Q: The target is UPF0102 protein ENF21_03870 from Bacteroidota, with this sequence: MAGSGKHDNKKSTEAGRYGEELAATHLCNKGYRILERNWHDRHREIDIIAVKGDTLVFVEVKTRRSDSPELPFESITPRKQRLLVEAAHCYIEKTGIDLKARFDVISVICHPNRNEIDHIEDAIYPDILS

The starting nanobody, numbered sequentially along its chain, is: QVQLQESGGGLVQAGGSLRLSCAASGSIRAILYMGWYRQAPGKQRELVAHSFSLGGTNYADSVKGRFTISRDNAKNTVYLQMNSLKPEDTAVYYCNALIYFPTKSTGDYWGQGTQVTVSS

A model of the two together, with the target as the first chain:
Amino acid sequence: MAGSGKHDNKKSTEAGRYGEELAATHLCNKGYRILERNWHDRHREIDIIAVKGDTLVFVEVKTRRSDSPELPFESITPRKQRLLVEAAHCYIEKTGIDLKARFDVISVICHPNRNEIDHIEDAIYPDILS
Amino acid sequence: QVQLQESGGGLVQAGGSLRLSCAASGSIRAILYMGWYRQAPGKQRELVAHSFSLGGTNYADSVKGRFTISRDNAKNTVYLQMNSLKPEDTAVYYCNALIYFPTKSTGDYWGQGTQVTVSS
Repeated sequence: MAGSGKHDNKKSTEAGRYGEELAATHLCNKGYRILERNWHDRHREIDIIAVKGDTLVFVEVKTRRSDSPELPFESITPRKQRLLVEAAHCYIEKTGIDLKARFDVISVICHPNRNEIDHIEDAIYPDILS
Repeated sequence: QVQLQESGGGLVQAGGSLRLSCAASGSIRAILYMGWYRQAPGKQRELVAHSFSLGGTNYADSVKGRFTISRDNAKNTVYLQMNSLKPEDTAVYYCNALIYFPTKSTGDYWGQGTQVTVSS
């Protein structure tokens, strides 16, 4: 099997792709306008980039199955948070978009006959991390 | 303040091609995305294609392989090349753009639409 990086494999799994579709639909239903999905610049990754009003929103999507032995979702590590912030800065520099930035997490739990979506706005505070 | 002007619609026989253009004018700092929607009589408006600011694209399944979206950032213009047209593609095609303004705000804009009619 031709390997992709660990980040790509996590994002490209069947469950992960389904979870990202659900998250994108959720965002659209809540009035967000999606600007990018699975955005890459070399090793930098952002699952969803969207805008609502005058706020540029960078979204990390976490997907789990309901039968996972772990709790539904663990906190995003400080390292992962820093990587997301760095990727967001790269996107902003390339586009020149100077809007207020917000970092959200969407947690998707896949059950056999339904899905749960939990959207946590302002889940990451970049100023605290730097 | 921002206007989207579509052109390139018309009547074409099935199997034929058309190229739509949409130019954005006005006070624009950047275009976050441009794309095309279409609406047939009695139906909901549906996405056809998006062109994102850094070059990404997205297509409705019904047009993949037949339609190609492209963008000229210097002219703030998006193009939709429509090949292998079918009667089911008959609709009013609307340009849509999300605009970033010098005032650091955004706005969602729509063109007036251009009719595409594909005869059998």

A: All effects on binding described here are predicted by computation, as are the structures, and none is measured.

Q: The first mutant has F52S in the binder's CDR2, where phenylalanine rests against target L35. What happens?

A: It ranks about level with the starting design, which remains the baseline. Serine hydrogen-bonds to target E36, while binder N96 gains a hydrogen bond to target R33 and binder L98 packs against target V51. These gains may offset the lost ring.

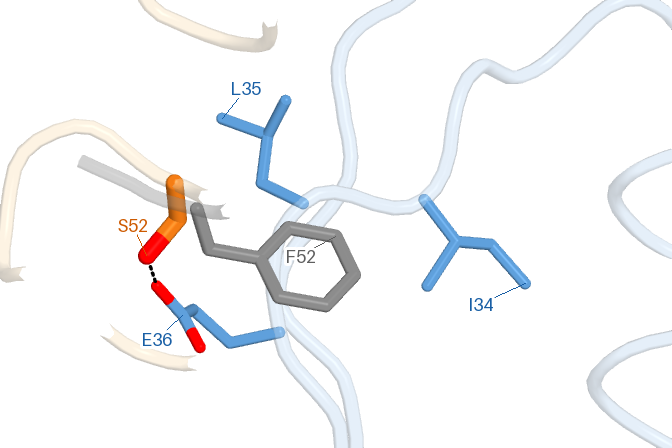
F52S beside target I34, L35 and E36, with the old side chain gray, the new one orange and the target blue. Throughout, dashed lines are the polar contacts of just the one model drawn; the discussion ignores those that don't recur across predictions.

Q: What about A30S, L32F, S53N and S105I? Binder L32, in CDR1, sits against target L35 and I97, while the other three only graze the target.

A: This mutant ranks far lower, with no reliable binding position to inspect. A rigid ring may not fit where the leucine sits, but no replacement is tested separately here.

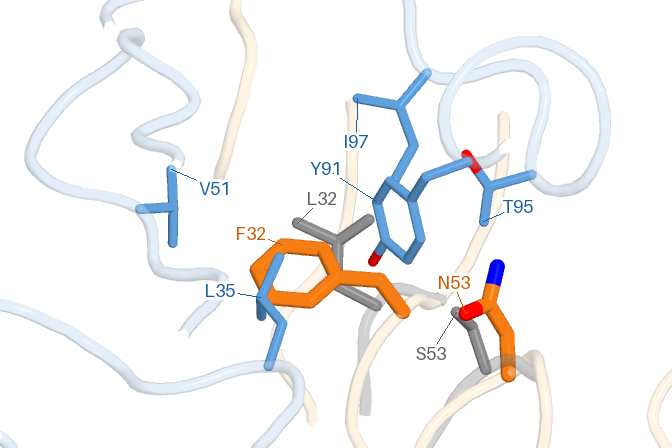
L32F and S53N laid onto the earlier pose, with target L35, V51, Y91, T95 and I97.

Q: Next come L32Y, S53E, Y100F and T106V. What do the CDR3 residues touch beforehand?

A: Binder Y100 lies against target I97, D98 and L99 and hydrogen-bonds to the D98 backbone. Binder T106 touches target L99 and hydrogen-bonds with G53 and D54. Predicted binding is much weaker, and the placement is uncertain. Both CDR3 replacements remove a hydroxyl, and glutamate might be repelled by target E36, though these are only possibilities.

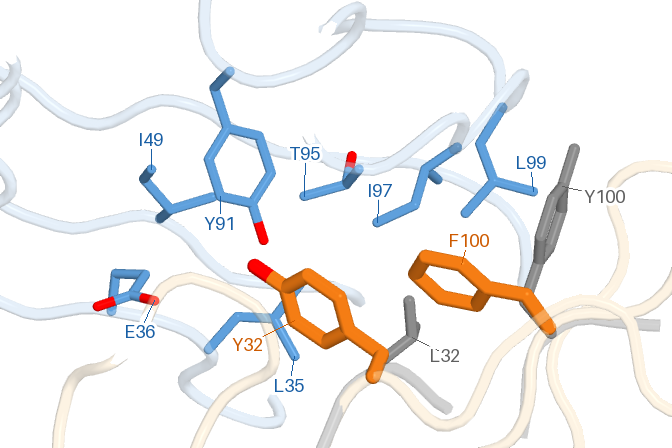
Y100F and L32Y superimposed on the earlier pose, near target L35, Y91, I97 and L99.

Q: And A30H with S105K? The alanine just brushes target T95, and the serine target D54.

A: The pair is far inferior by the score and yields no dependable complex. Lysine near an aspartate might seem attractive, and such faint original contacts do not explain the drop.

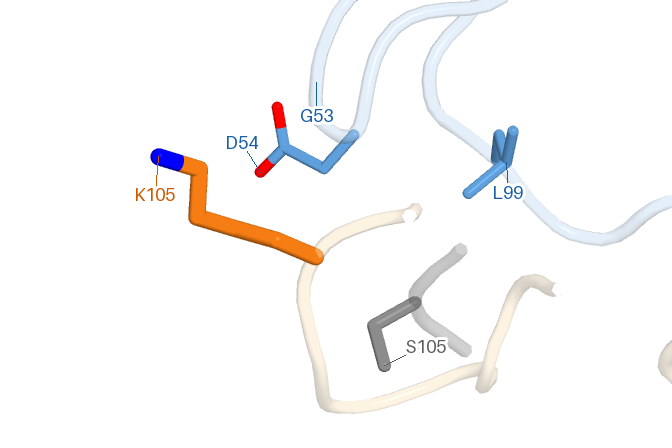
S105K with target G53, D54 and L99.

Q: What follows from S53H, L98Y, K104N and S105H? Binder K104 forms a salt bridge with target D98, and binder L98 lightly touches target R33, L35 and V51. Both serines are marginal contacts.

A: The mutant is predicted to bind far worse, and its position is unresolved. Asparagine cannot keep the salt bridge, and three side chains grow, so lost attraction or crowding could contribute.

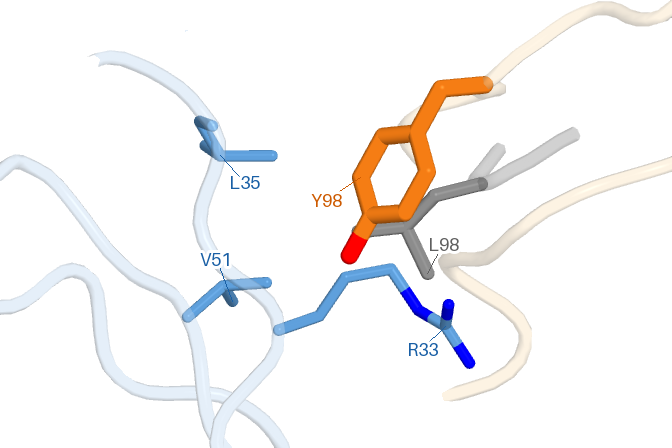
L98Y alongside target R33, L35 and V51.

Q: Suppose we combine L32Y, Y33R, L54F and L98S. Binder Y33 packs against target R33 and L35, and binder L54 against target W39, Y91, K94 and T95.

A: The modelled interface deteriorates sharply, leaving no trustworthy arrangement. Several nonpolar contacts are altered at once, so the result says little about any one replacement.

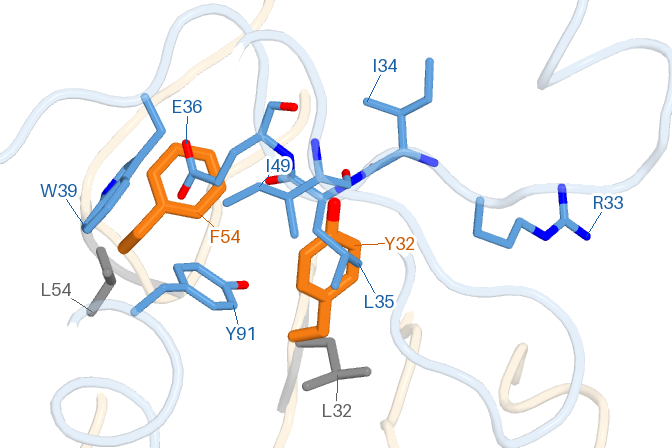
L54F and L32Y overlaid on the earlier pose, with target residues including L35, W39, I49 and Y91.

Q: How about S53L, L98F, Y100F and S105D? Of the old residues, only Y100 makes substantial contact, along target I97 to L99.

A: It ranks much lower, again without a credible placement. The added bulk, the missing tyrosine hydroxyl and a new negative charge near target D54 are all possible causes.

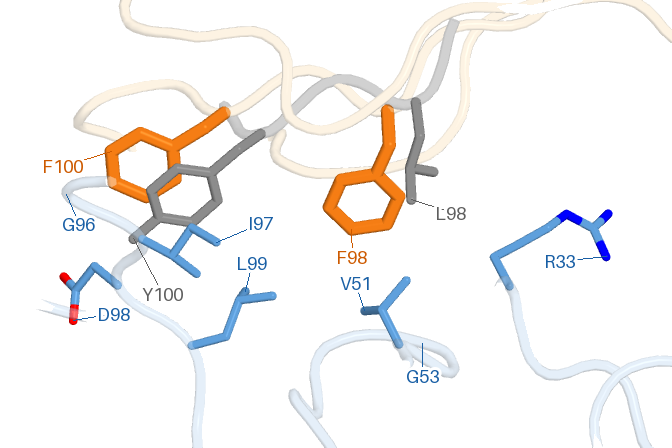
Y100F and L98F with target R33, V51, I97, D98 and L99 among the residues drawn.

Q: L32S and F52W both replace residues that lean on target L35. How do they fare?

A: Predicted binding weakens greatly, and no convincing complex emerges. Serine offers little nonpolar surface to cover L35, and tryptophan may be too large to compensate neatly.

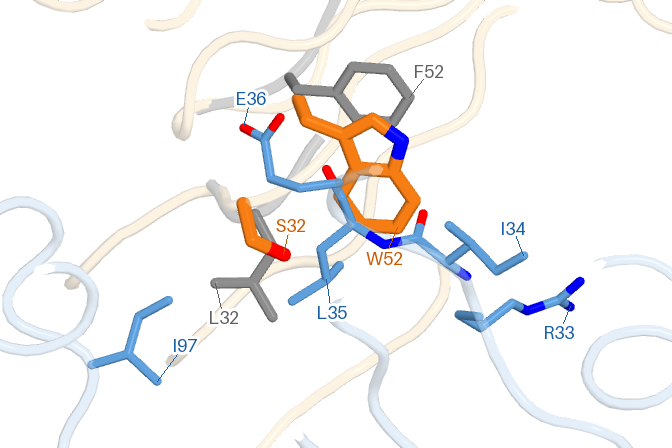
F52W and L32S placed on the earlier pose, beside target R33, I34, L35, E36 and I97.

Q: What of Y33H and S105R, replacing the tyrosine on target R33 and L35 and the serine at the edge of target D54?

A: They rank far below the baseline, with the binding position in doubt. Every mutant so far that alters binder S105 has done badly, but always with other replacements, so its role is unproven.

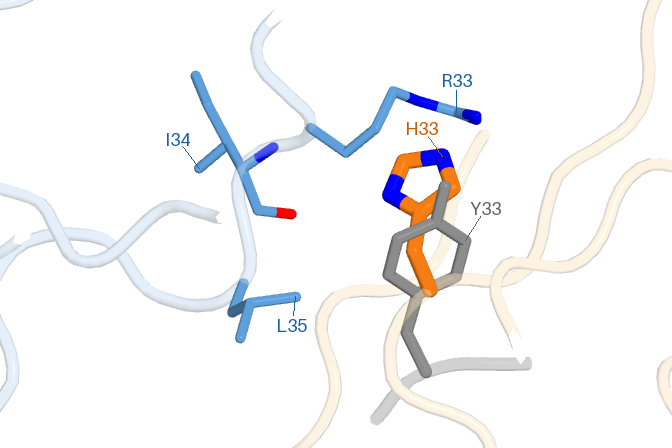
Y33H next to target R33, I34 and L35.

Q: Now S53A alone, in CDR2, where serine skims target E36, Y91 and T95?

A: It ranks higher and becomes the baseline. Alanine still only brushes E36 and T95, so no new contact explains the gain. Perhaps the hydroxyl was partly shielded from water without a good hydrogen-bonding partner, a cost that alanine avoids.

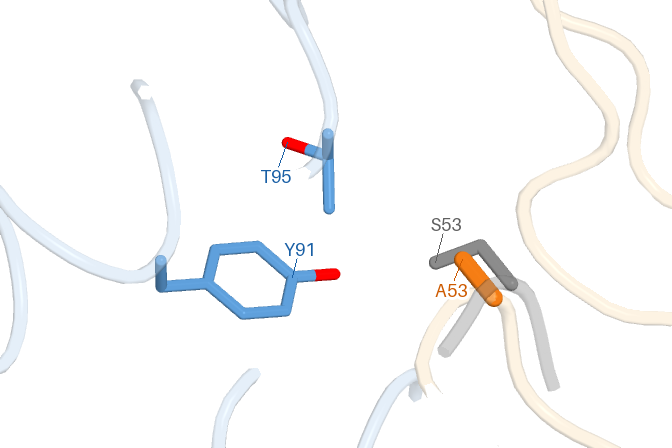
S53A near target Y91 and T95.

Q: On that baseline, what do A30P, I31P, Y33R and N58D do? Only Y33 has steady contacts, with target R33 and L35.

A: The modelled interface improves, and all four are carried forward. Binder R33 hydrogen-bonds to the backbone of target I34. Binder D58 forms a salt bridge with target R37, although it also comes near the like-charged E21. The prolines make no lasting contact but may stiffen CDR1. Binder T106 loses its hydrogen bonds to target G53 and D54. The credit belongs to the set, since no member is isolated.

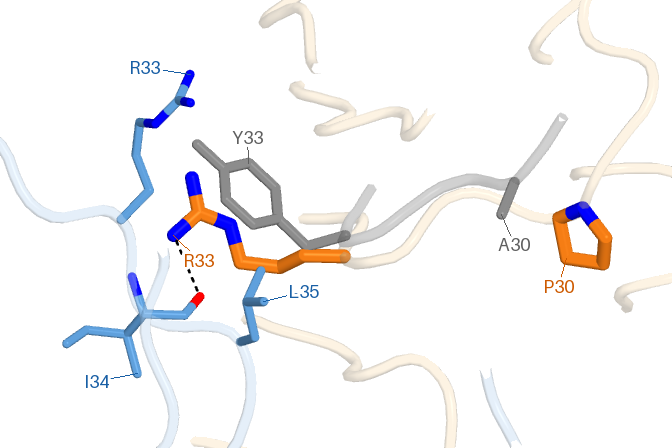
Y33R and A30P with target R33, I34 and L35.

Q: Consider R33P, L54G, G56Q and L98M. Binder R33 bonds to target I34, L54 packs against target W39, Y91, K94 and T95, G56 grazes target E36, and L98 touches target R33.

A: This mutant is predicted to bind worse and is set aside. Binder P33 rests on target L35 without the I34 bond. Binder G54 keeps a backbone hydrogen bond to target E36 but loses all the leucine's packing. Binder Q56 reaches target N38, M98 adds target L35 and V51, and D58 is no longer close to target E21. The losses at binder positions 33 and 54 probably outweigh these gains.

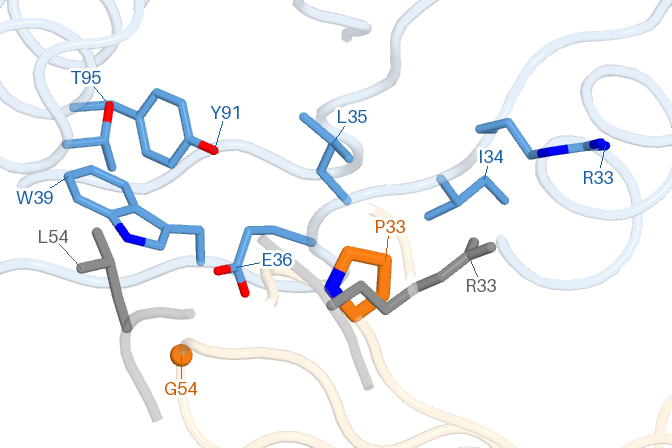
L54G and R33P with target residues including I34, L35, E36, W39 and Y91.

Q: What about L54F with T106I? The leucine occupies that same patch around target W39 and Y91, and the threonine now scarcely touches target G53.

A: The pair is superior by the score and becomes the baseline. Binder F54 retains the leucine's contacts and adds packing on target E36, to which binder A53 gains a backbone hydrogen bond. Binder I106 settles against target V51. A ring plausibly suits the aromatic patch, and isoleucine suits valine, though their contributions cannot be separated. L54F also appeared in a much poorer mutant, which shows how a group can obscure its members.

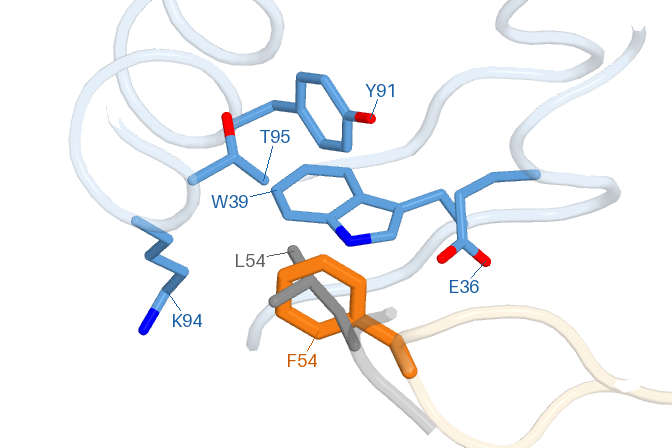
L54F among target E36, W39, Y91, K94 and T95.

Q: Then R33S, F52I, Y100K and D108L? Binder R33 bonds to target I34, F52 lies along target I34 to R37, Y100 holds target I97 to L99, and D108 forms a salt bridge with target R33.

A: Predicted binding is far weaker, and the nanobody is modelled in a different place. Binder S33 and L108 meet target H89, I52 touches target R82, V85 and E86, and K100 pairs with target D122. Removing so many anchors probably undoes the original fit, so these contacts are no guide to improving it.

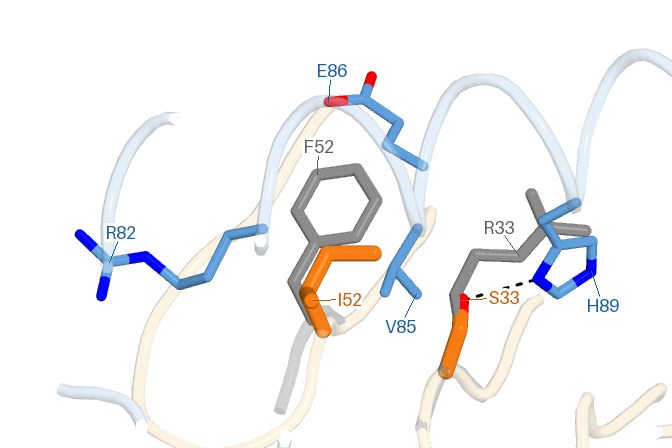
F52I and R33S near target R82, V85, E86 and H89, with the old binder laid onto the new pose.

Q: What does L32Y do by itself, replacing the leucine on target L35 and I97?

A: The mutant ranks far lower and has no reliable placement. Here a single replacement is responsible, and it may also account for the two earlier poor results that included it. Mutants carrying phenylalanine or serine there did badly too, suggesting a site that needs a nonpolar side chain of about leucine's size.

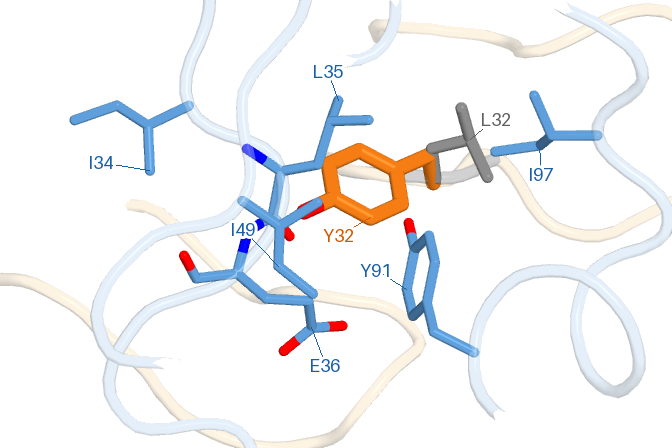
L32Y laid onto the earlier pose, surrounded by target I34, L35, E36, I49, Y91 and I97.

Q: And R33I alone, where the binder's arginine hydrogen-bonds to the target I34 backbone?

A: It is predicted to bind worse, so arginine stays. Isoleucine packs against target R33 and L35, and binder N96 gains a hydrogen bond to target R33. Like tyrosine and proline before it, isoleucine packs here without the I34 bond, which seems the more valuable contact.

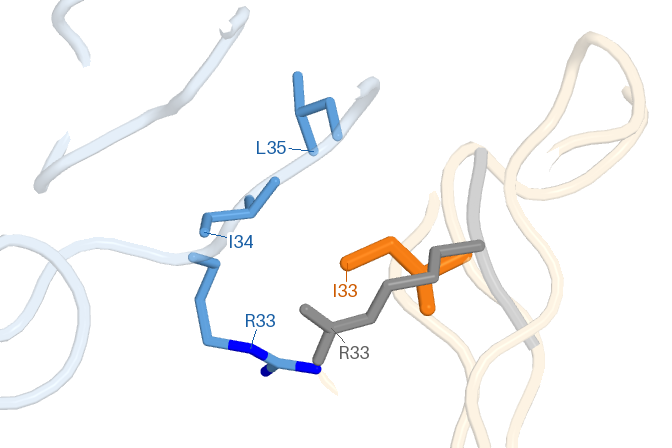
R33I beside target R33, I34 and L35.

Q: Which design is best overall?

A: The one carrying A30P, I31P, Y33R, S53A, L54F, N58D and T106I. It ranks far higher than the start and has a confidently modelled interface. Its sequence is: QVQLQESGGGLVQAGGSLRLSCAASGSIRPPLRMGWYRQAPGKQRELVAHSFAFGGTDYADSVKGRFTISRDNAKNTVYLQMNSLKPEDTAVYYCNALIYFPTKSIGDYWGQGTQVTVSS

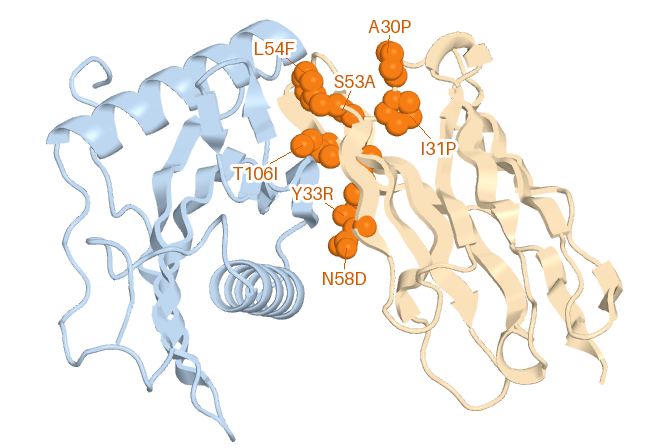
The whole final complex, with the target pale blue, the binder pale orange and side chains that differ from the start as orange spheres.

Q: What does this target want from a binder?

A: The predictions favor nonpolar cover for its strand residues and the neighbouring helix, supported by backbone hydrogen bonds. Binder position 32 favors leucine against target L35 and I97, and position 54 a large hydrophobic side chain, such as phenylalanine, against target W39 and Y91. Position 53 prefers alanine to serine, and position 33 prefers arginine, which bonds to target I34, to isoleucine. Binder F52 lies along the strand, though serine was tolerated in the starting design.

In CDR3, the best design has Y100 along target I97 to L99 and I106 on target V51. Salt bridges join binder D58, K104 and D108 to target R37, D98 and R33, respectively, although none was tested alone.

The clearest thing to avoid is tyrosine at binder position 32. With less certainty, the predictions also discourage bulk at 53, glycine at 54, replacing S105 and removing several anchoring contacts together.